# Design review: a minibinder against a bacterial PilZ domain

A tryptophan on one of the target's strands was the landmark of this site. The target was a bacterial PilZ domain-containing protein, and the binder was a helical miniprotein of 74 residues. All structures and outcomes described here are unverified predictions from a structural model.

Target sequence: MSVERRQQDRKVLSLKAELVSGKRRYSCFIKNLTAAGAYIETVPSSVPMELSPQSKVELTFQTSAGKVLNLPGVVKWSSADSKSVSRCTNCLGIEILVQSSGLKEFLKTLP

Starting binder: NSYASSGSRLAREMFEAVRKSPRLRRAHRKLFSARSHREAARYARILERLFRRRGREEIAENLRVIARRILASQ

Modelled complex:
């Protein structure tokens, strides 16, 4: 039995965020992030996620200092699971359209 | 807030490594701009190997988990 079976204890990036597409909002966690893009995993929901490649989105999260970052992006790929909407985590790759100074500063000031 | 602190350090270290290496930067960009989730998982595994060869075990493990999650969701 591995003592590392808890994912959160493996020191993995997990920033709570919101993925916004039009009227739809999806709670998610950013698991990998650079100025150029983000890999995210959605929180399971009873509402189907209807995001396809090329969908324009905004990725929003709050830093530990309380600043809100809003990252305009495009869905490049999605692993949407049409089998179950309430128990599935969807994985998405997001290309960030604007590499703002706010994002670059956030990445440089991470502890 | 131990998860935020630990994850933030890992993200900063990955960001710094990618800035310094064109090979890492190209592979990392492909993770976000792949044409399919299967291709994205392939690039996550490539990145895992590149970081593991550089002695960056924590980053490599994070990428291995990402690759497995991408494939398990389909």
């Amino acid at each position: 039995m591995s003592v590392e079976r808890r994912q959160q204890d493996r020191k993995v990036l997990s920033l709570k965020a919101e993925l916004v597409s039009g009227k739809r909002r999806y709670s998610c966690f950013i698991k990998n992030l650079t100025a150029a893009g983000a890999y995210i995993e959605t929180v399971p929901s009873s509402v189907p996620m209807e995001l396809s490649p090329q969908s324009k989105v905004e990725l929003t999260f709050q830093t530990s200092a309380g600043k809100v970052l809003n990252l305009p992006g495009v869905v490049k790929w999605s692993s949407a699971d049409s089998k179950s909407v309430s128990r599935c985590t969807n994985c998405l790759g997001i290309e960030i359209l604007v590499q703002s100074s706010g994002l670059k500063e956030f990445l440089k000031t991470l502890p | 807030n131990s998860y935020a602190s630990s994850g933030s350090r890992l993200a900063r270290e990955m960001f710094e490594a990618v800035r310094k290496s064109p090979r890492l930067r190209r592979a990392h960009r492909k993770l976000f701009s792949a044409r399919s989730h299967r291709e994205a998982a392939r690039y996550a595994r490539i990145l895992e190997r590149l970081f593991r060869r550089r002695g960056r075990e924590e980053i490599a493990e994070n990428l291995r988990v990402i690759a497995r999650r991408i494939l398990a969701s389909q």

Initially, binder L31, H37, A40 and I70 gathered around that tryptophan, W77. Binder F32 and I66 lay against target Y39, while helix 1 reached from target K11 to the C-terminus. Each step made one binder mutation in the parent sequence, the best design up to that point.

Step 1. S36Y was computed to be unfavorable. The loop serine had only grazed target W77, and the tyrosine variant could not be placed with confidence. A large ring may have been too much for this turn.

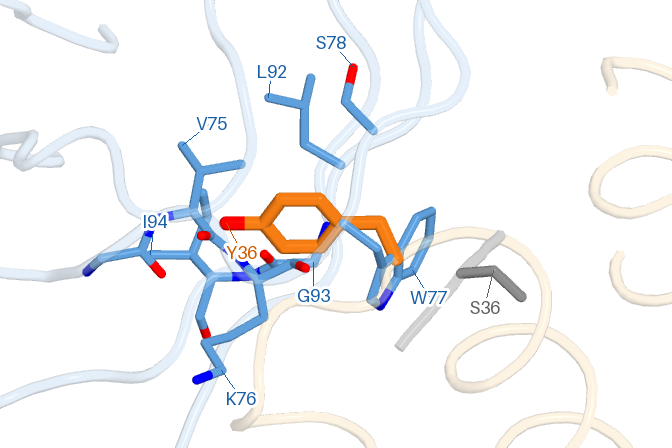
S36Y laid onto the parent's pose near target K76, W77 and S78, with the old side chain gray, the new one orange and target residues blue. Only one of the repeated predictions is pictured each time, with dashes for its possible hydrogen bonds; only those that persist from model to model count as bonds in the text.

Step 2. R69Y was predicted to be harmful. The arginine in helix 4 had rested against target E41 and formed a salt bridge with it. The variant had no reliable pose, plausibly because a neutral tyrosine could not replace that charge pairing.

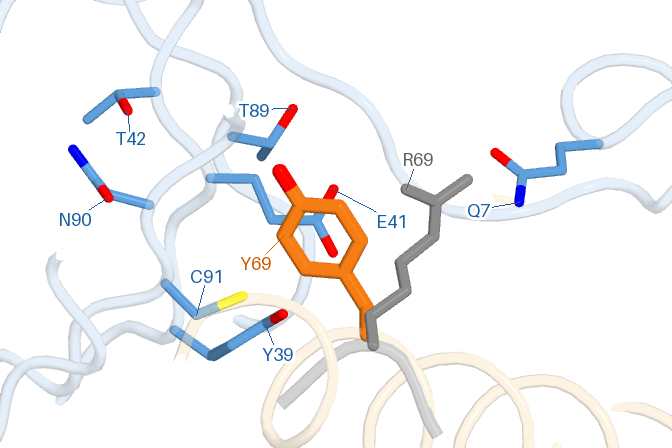
R69Y laid onto the parent's pose near target Y39, E41 and C91.

Step 3. S8F was predicted to be harmless, with no clear benefit. In helix 1, the serine had touched target L110 and P111. Phenylalanine kept L110 and reached L15 and F106, while binder F32 picked up target G93. The extra hydrophobic contact did not improve the design, and the serine stayed.

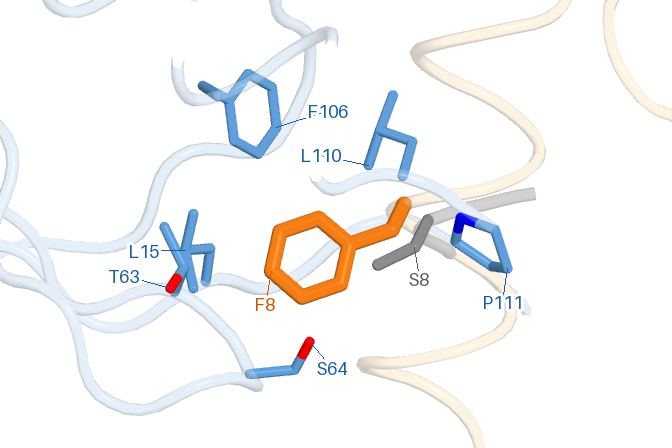
S8F beside target L15, F106, L110 and P111.

Step 4. L31R was expected to hurt. This helix 2 leucine had hydrogen-bonded to target W77 through its backbone, and the variant's placement was uncertain. Arginine has the same backbone groups, so the likelier problem was a long, charged side chain beside the tryptophan or against the binder's own core.

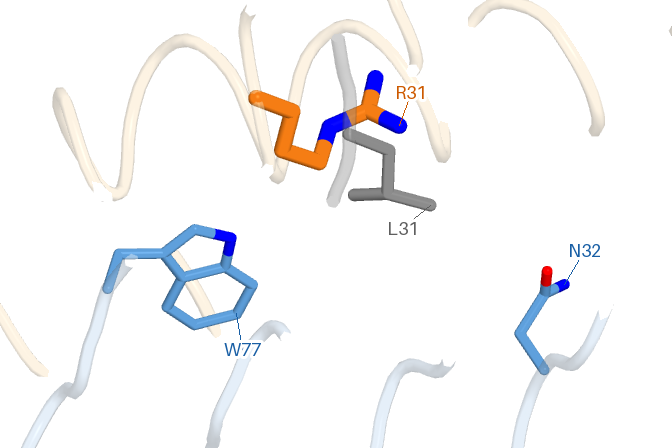
L31R laid onto the parent's pose near target N32 and W77.

Step 5. G7F was expected to reduce affinity. The helix 1 glycine had lain just within reach of target K11, V12 and L13. No dependable pose emerged with phenylalanine, suggesting that the helix passed too close to the target to admit a ring.

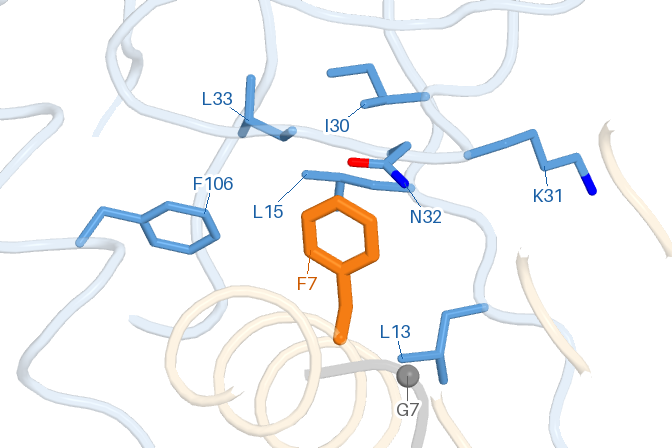
G7F near target L13, L15 and L33.

Step 6. A34S was computed to be neutral and was not kept. Both residues only brushed target K76 and W77 from a binder loop, and the added hydroxyl found no partner on the target.

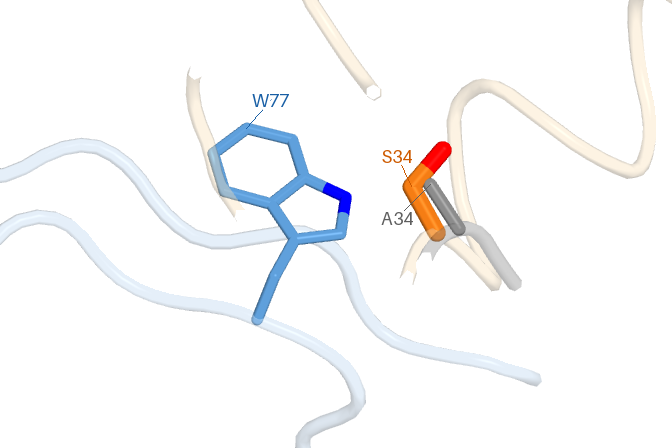
A34S beside target W77.

Step 7. S6A was expected to make little difference. The helix 1 serine had leaned on target K11, whereas alanine leaned on neighboring R10. The hydroxyl appeared dispensable, but the parent sequence was retained.

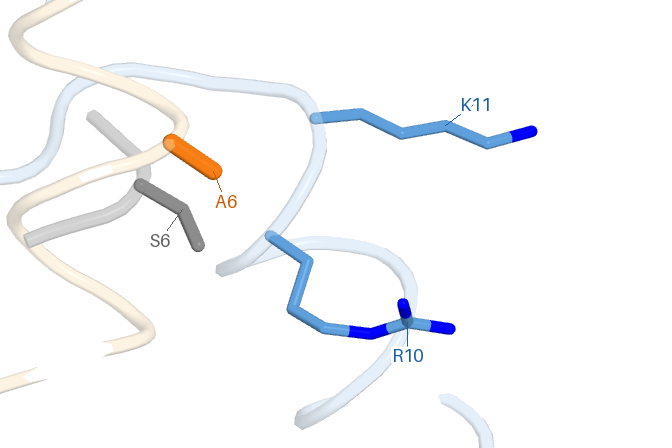
S6A beside target R10 and K11.

Step 8. S6G was computed to be unfavorable. In place of the serine's contact with target K11, there was no trustworthy pose. Since alanine had been tolerated, the position probably needed at least a small side chain, either for contact or to steady the helix.

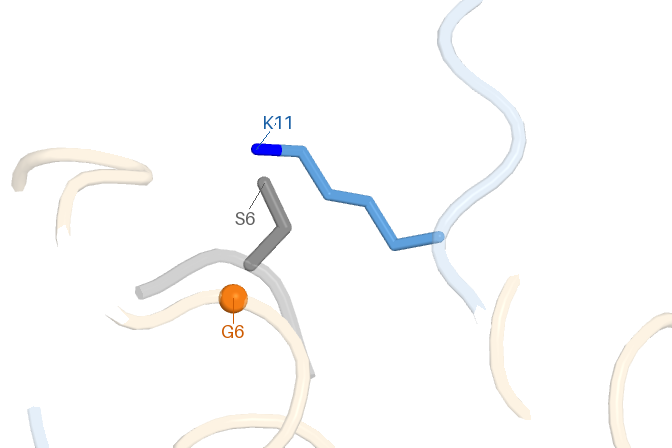
S6G beside target K11.

Step 9. R29M was predicted to be harmful. This helix 2 arginine had no consistent contact with the target, yet the methionine variant could not be positioned confidently. The contacts did not explain the result.

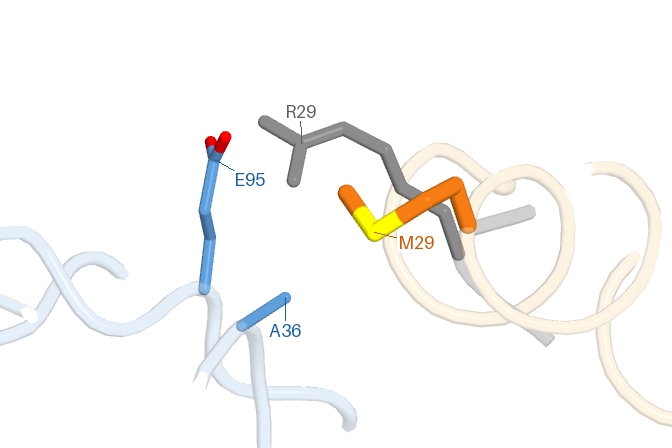
R29M laid onto the parent's pose near target A36 and E95.

Step 10. M14Q was expected to enhance affinity greatly, and the variant became the parent sequence. The helix 1 methionine had only skimmed target N32, whereas glutamine hydrogen-bonded to it. Binder N62 also gained a hydrogen bond to that asparagine, while binder S8 lost touch with target P111. An amide of similar reach to methionine probably suited this polar spot because it could both donate and accept hydrogen bonds.

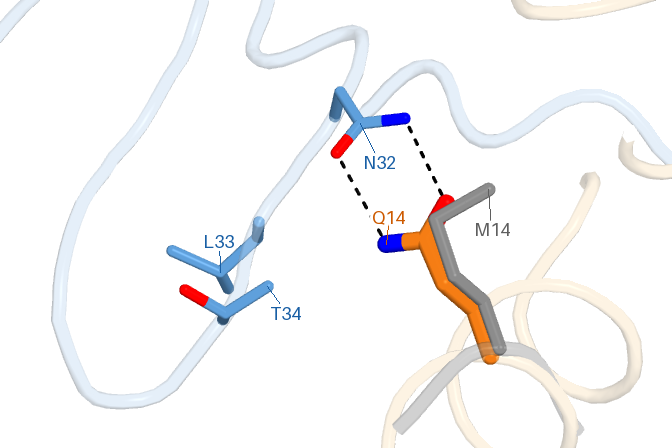
M14Q beside target N32, L33 and T34.

Step 11. I66T was expected to hurt badly. From helix 4, the isoleucine had packed against target N32 and Y39, and the variant had no reliable pose. The smaller, more polar threonine likely covered the tyrosine ring poorly.

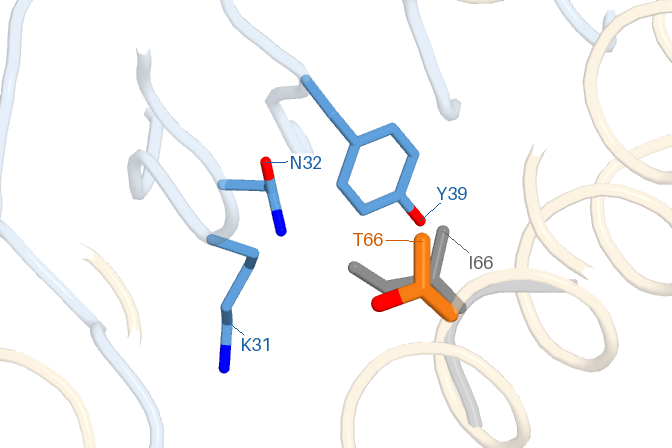
I66T laid onto the parent's pose near target K31, N32 and Y39.

Step 12. N62K was computed to be strongly unfavorable. The helix 4 asparagine had hydrogen-bonded to target N32, but with lysine the binder's position became uncertain. The longer, positive side chain may have crowded the site or been repelled by nearby target K31.

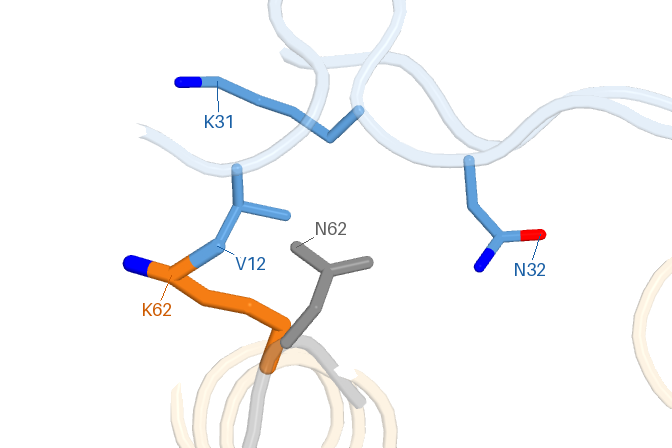
N62K near target V12, K31 and N32.

Step 13. F32Y was predicted to be helpful and was carried forward. The helix 2 phenylalanine had packed against target T34, G37, A38 and Y39. Tyrosine kept those contacts, added A36, and hydrogen-bonded to target N32 and the T34 backbone, with its own backbone bonding to W77. Binder A34 also settled against W77. In exchange, binder H28 and N62 lost their hydrogen bonds to target N32, and binder I66 lost contact with it. The hydroxyl seemed to satisfy the polar edge of a patch that the ring already fitted.

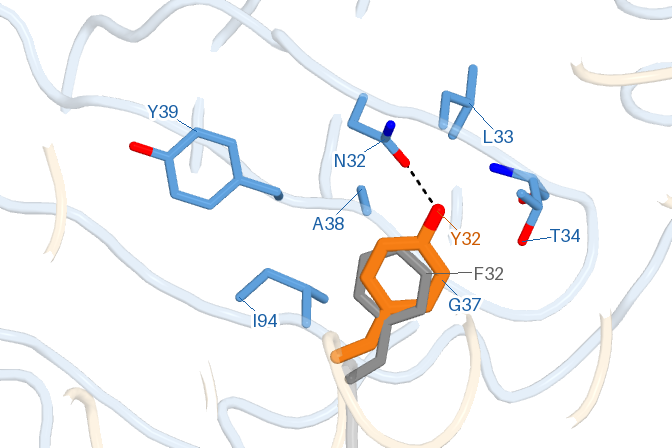
F32Y among target N32, T34, G37, A38 and Y39.

Step 14. R12L was predicted to be very harmful. In the parent sequence, this helix 1 arginine only lightly touched target K108 and L110, and leucine made similarly faint contacts with those and L107. The pose shifted: binder F15 left target K108, binder Q14 lost a hydrogen bond to the target L33 backbone, and binder Y32 switched its bond from the backbone of target T34 to that of Y39. Arginine's reach and charge may have mattered near the target's C-terminus, although such faint contacts hardly explained so large an effect.

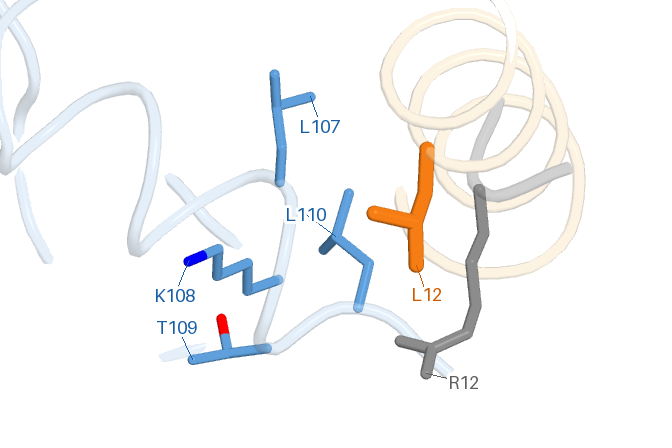
R12L beside target L107, K108 and L110.

Step 15. H37N was computed to be favorable, giving a new parent sequence. The helix 3 histidine had rested on target W77 and S79, while the smaller asparagine hydrogen-bonded to the S78 backbone. The binder shifted, bringing its Y3 against target L15, L10 against K11, and L31 against W77. Binder Y32 lost its packing and hydrogen bond with target T34, and binder Q14 lost its bond to the L33 backbone, so neither bond appeared essential. The gain may have come from the new bond to the strand, the new packing, or both.

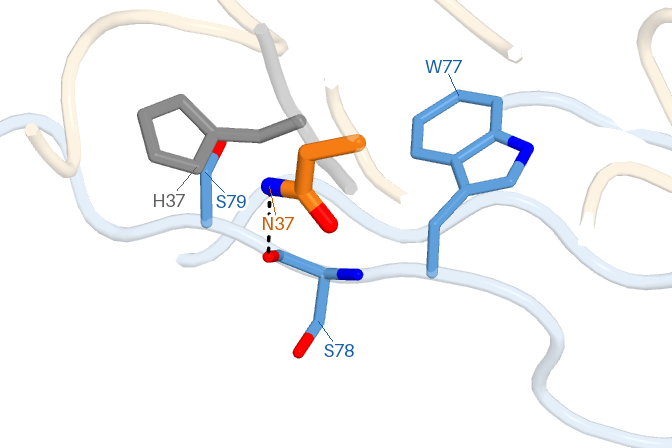
H37N beside target W77, S78 and S79.

Step 16. L10K was expected to reduce affinity. The helix 1 leucine had packed against target K11, whereas lysine made no steady contact. As the pose moved, binder Y3, S8 and A11 lost target L15, L110 and L13, respectively. Binder N62 gained a bond to the target K31 backbone and binder R69 packed against E41, without making up the difference. Like-charge repulsion from target K11 may have displaced helix 1.

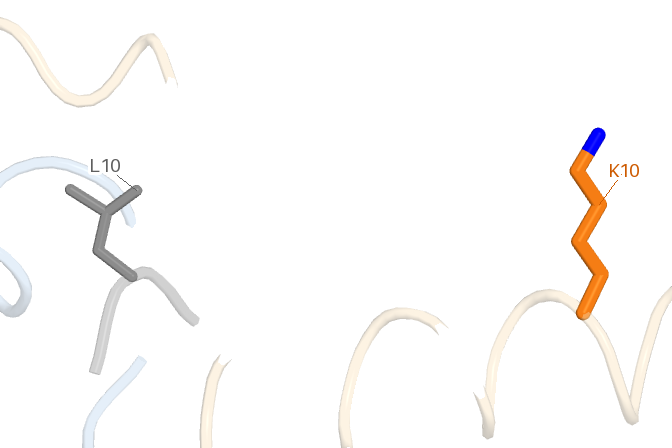
L10K, with the parent binder laid onto the new pose and no target residue close enough to be drawn.

The best design was that of step 15, carrying M14Q/F32Y/H37N. It was computed to be far more favorable than the start, with a confidently modelled interface.

Final binder: NSYASSGSRLAREQFEAVRKSPRLRRAHRKLYSARSNREAARYARILERLFRRRGREEIAENLRVIARRILASQ

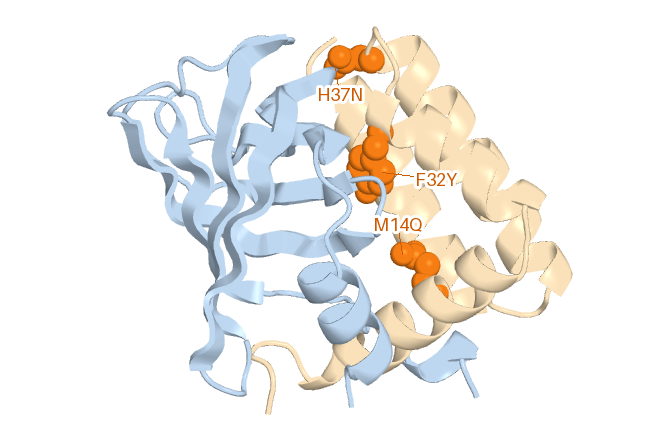
The final complex, with the target pale blue, the binder pale orange and the side chains that differ from the start as orange spheres.

For this target, the predictions favored nonpolar packing around W77 and Y39, bordered by neutral hydrogen-bonding groups. In the final model, binder Y32 touched both aromatics and bonded to target N32 and the Y39 backbone. The preferred polar partners were glutamine at binder position 14, for target N32, and asparagine at 37, for the S78 backbone. Leucine at 31 and isoleucine at 66 supplied packing against W77 and Y39, respectively, and leucine at 10 lay along target K11.

The predictions also favored keeping binder R69, which ended up paired with target E41 and D81, and R12, which bonded to the target L110 backbone. Binder N62 was worth retaining too, although its final partners were target R10, K11 and V12. Binder F15 and I70 packed against the target's C-terminal helix and W77, respectively, but were never varied.

The changes to avoid, on these predictions, were positive charge at binder positions 10, 31 and 62, large rings at 7 and 36, glycine at 6, threonine at 66, and the tested replacements of arginines 12, 29 and 69. Added hydrophobic contact at position 8 brought no computed gain, whereas every favorable mutation gave its position a new hydrogen bond to the target.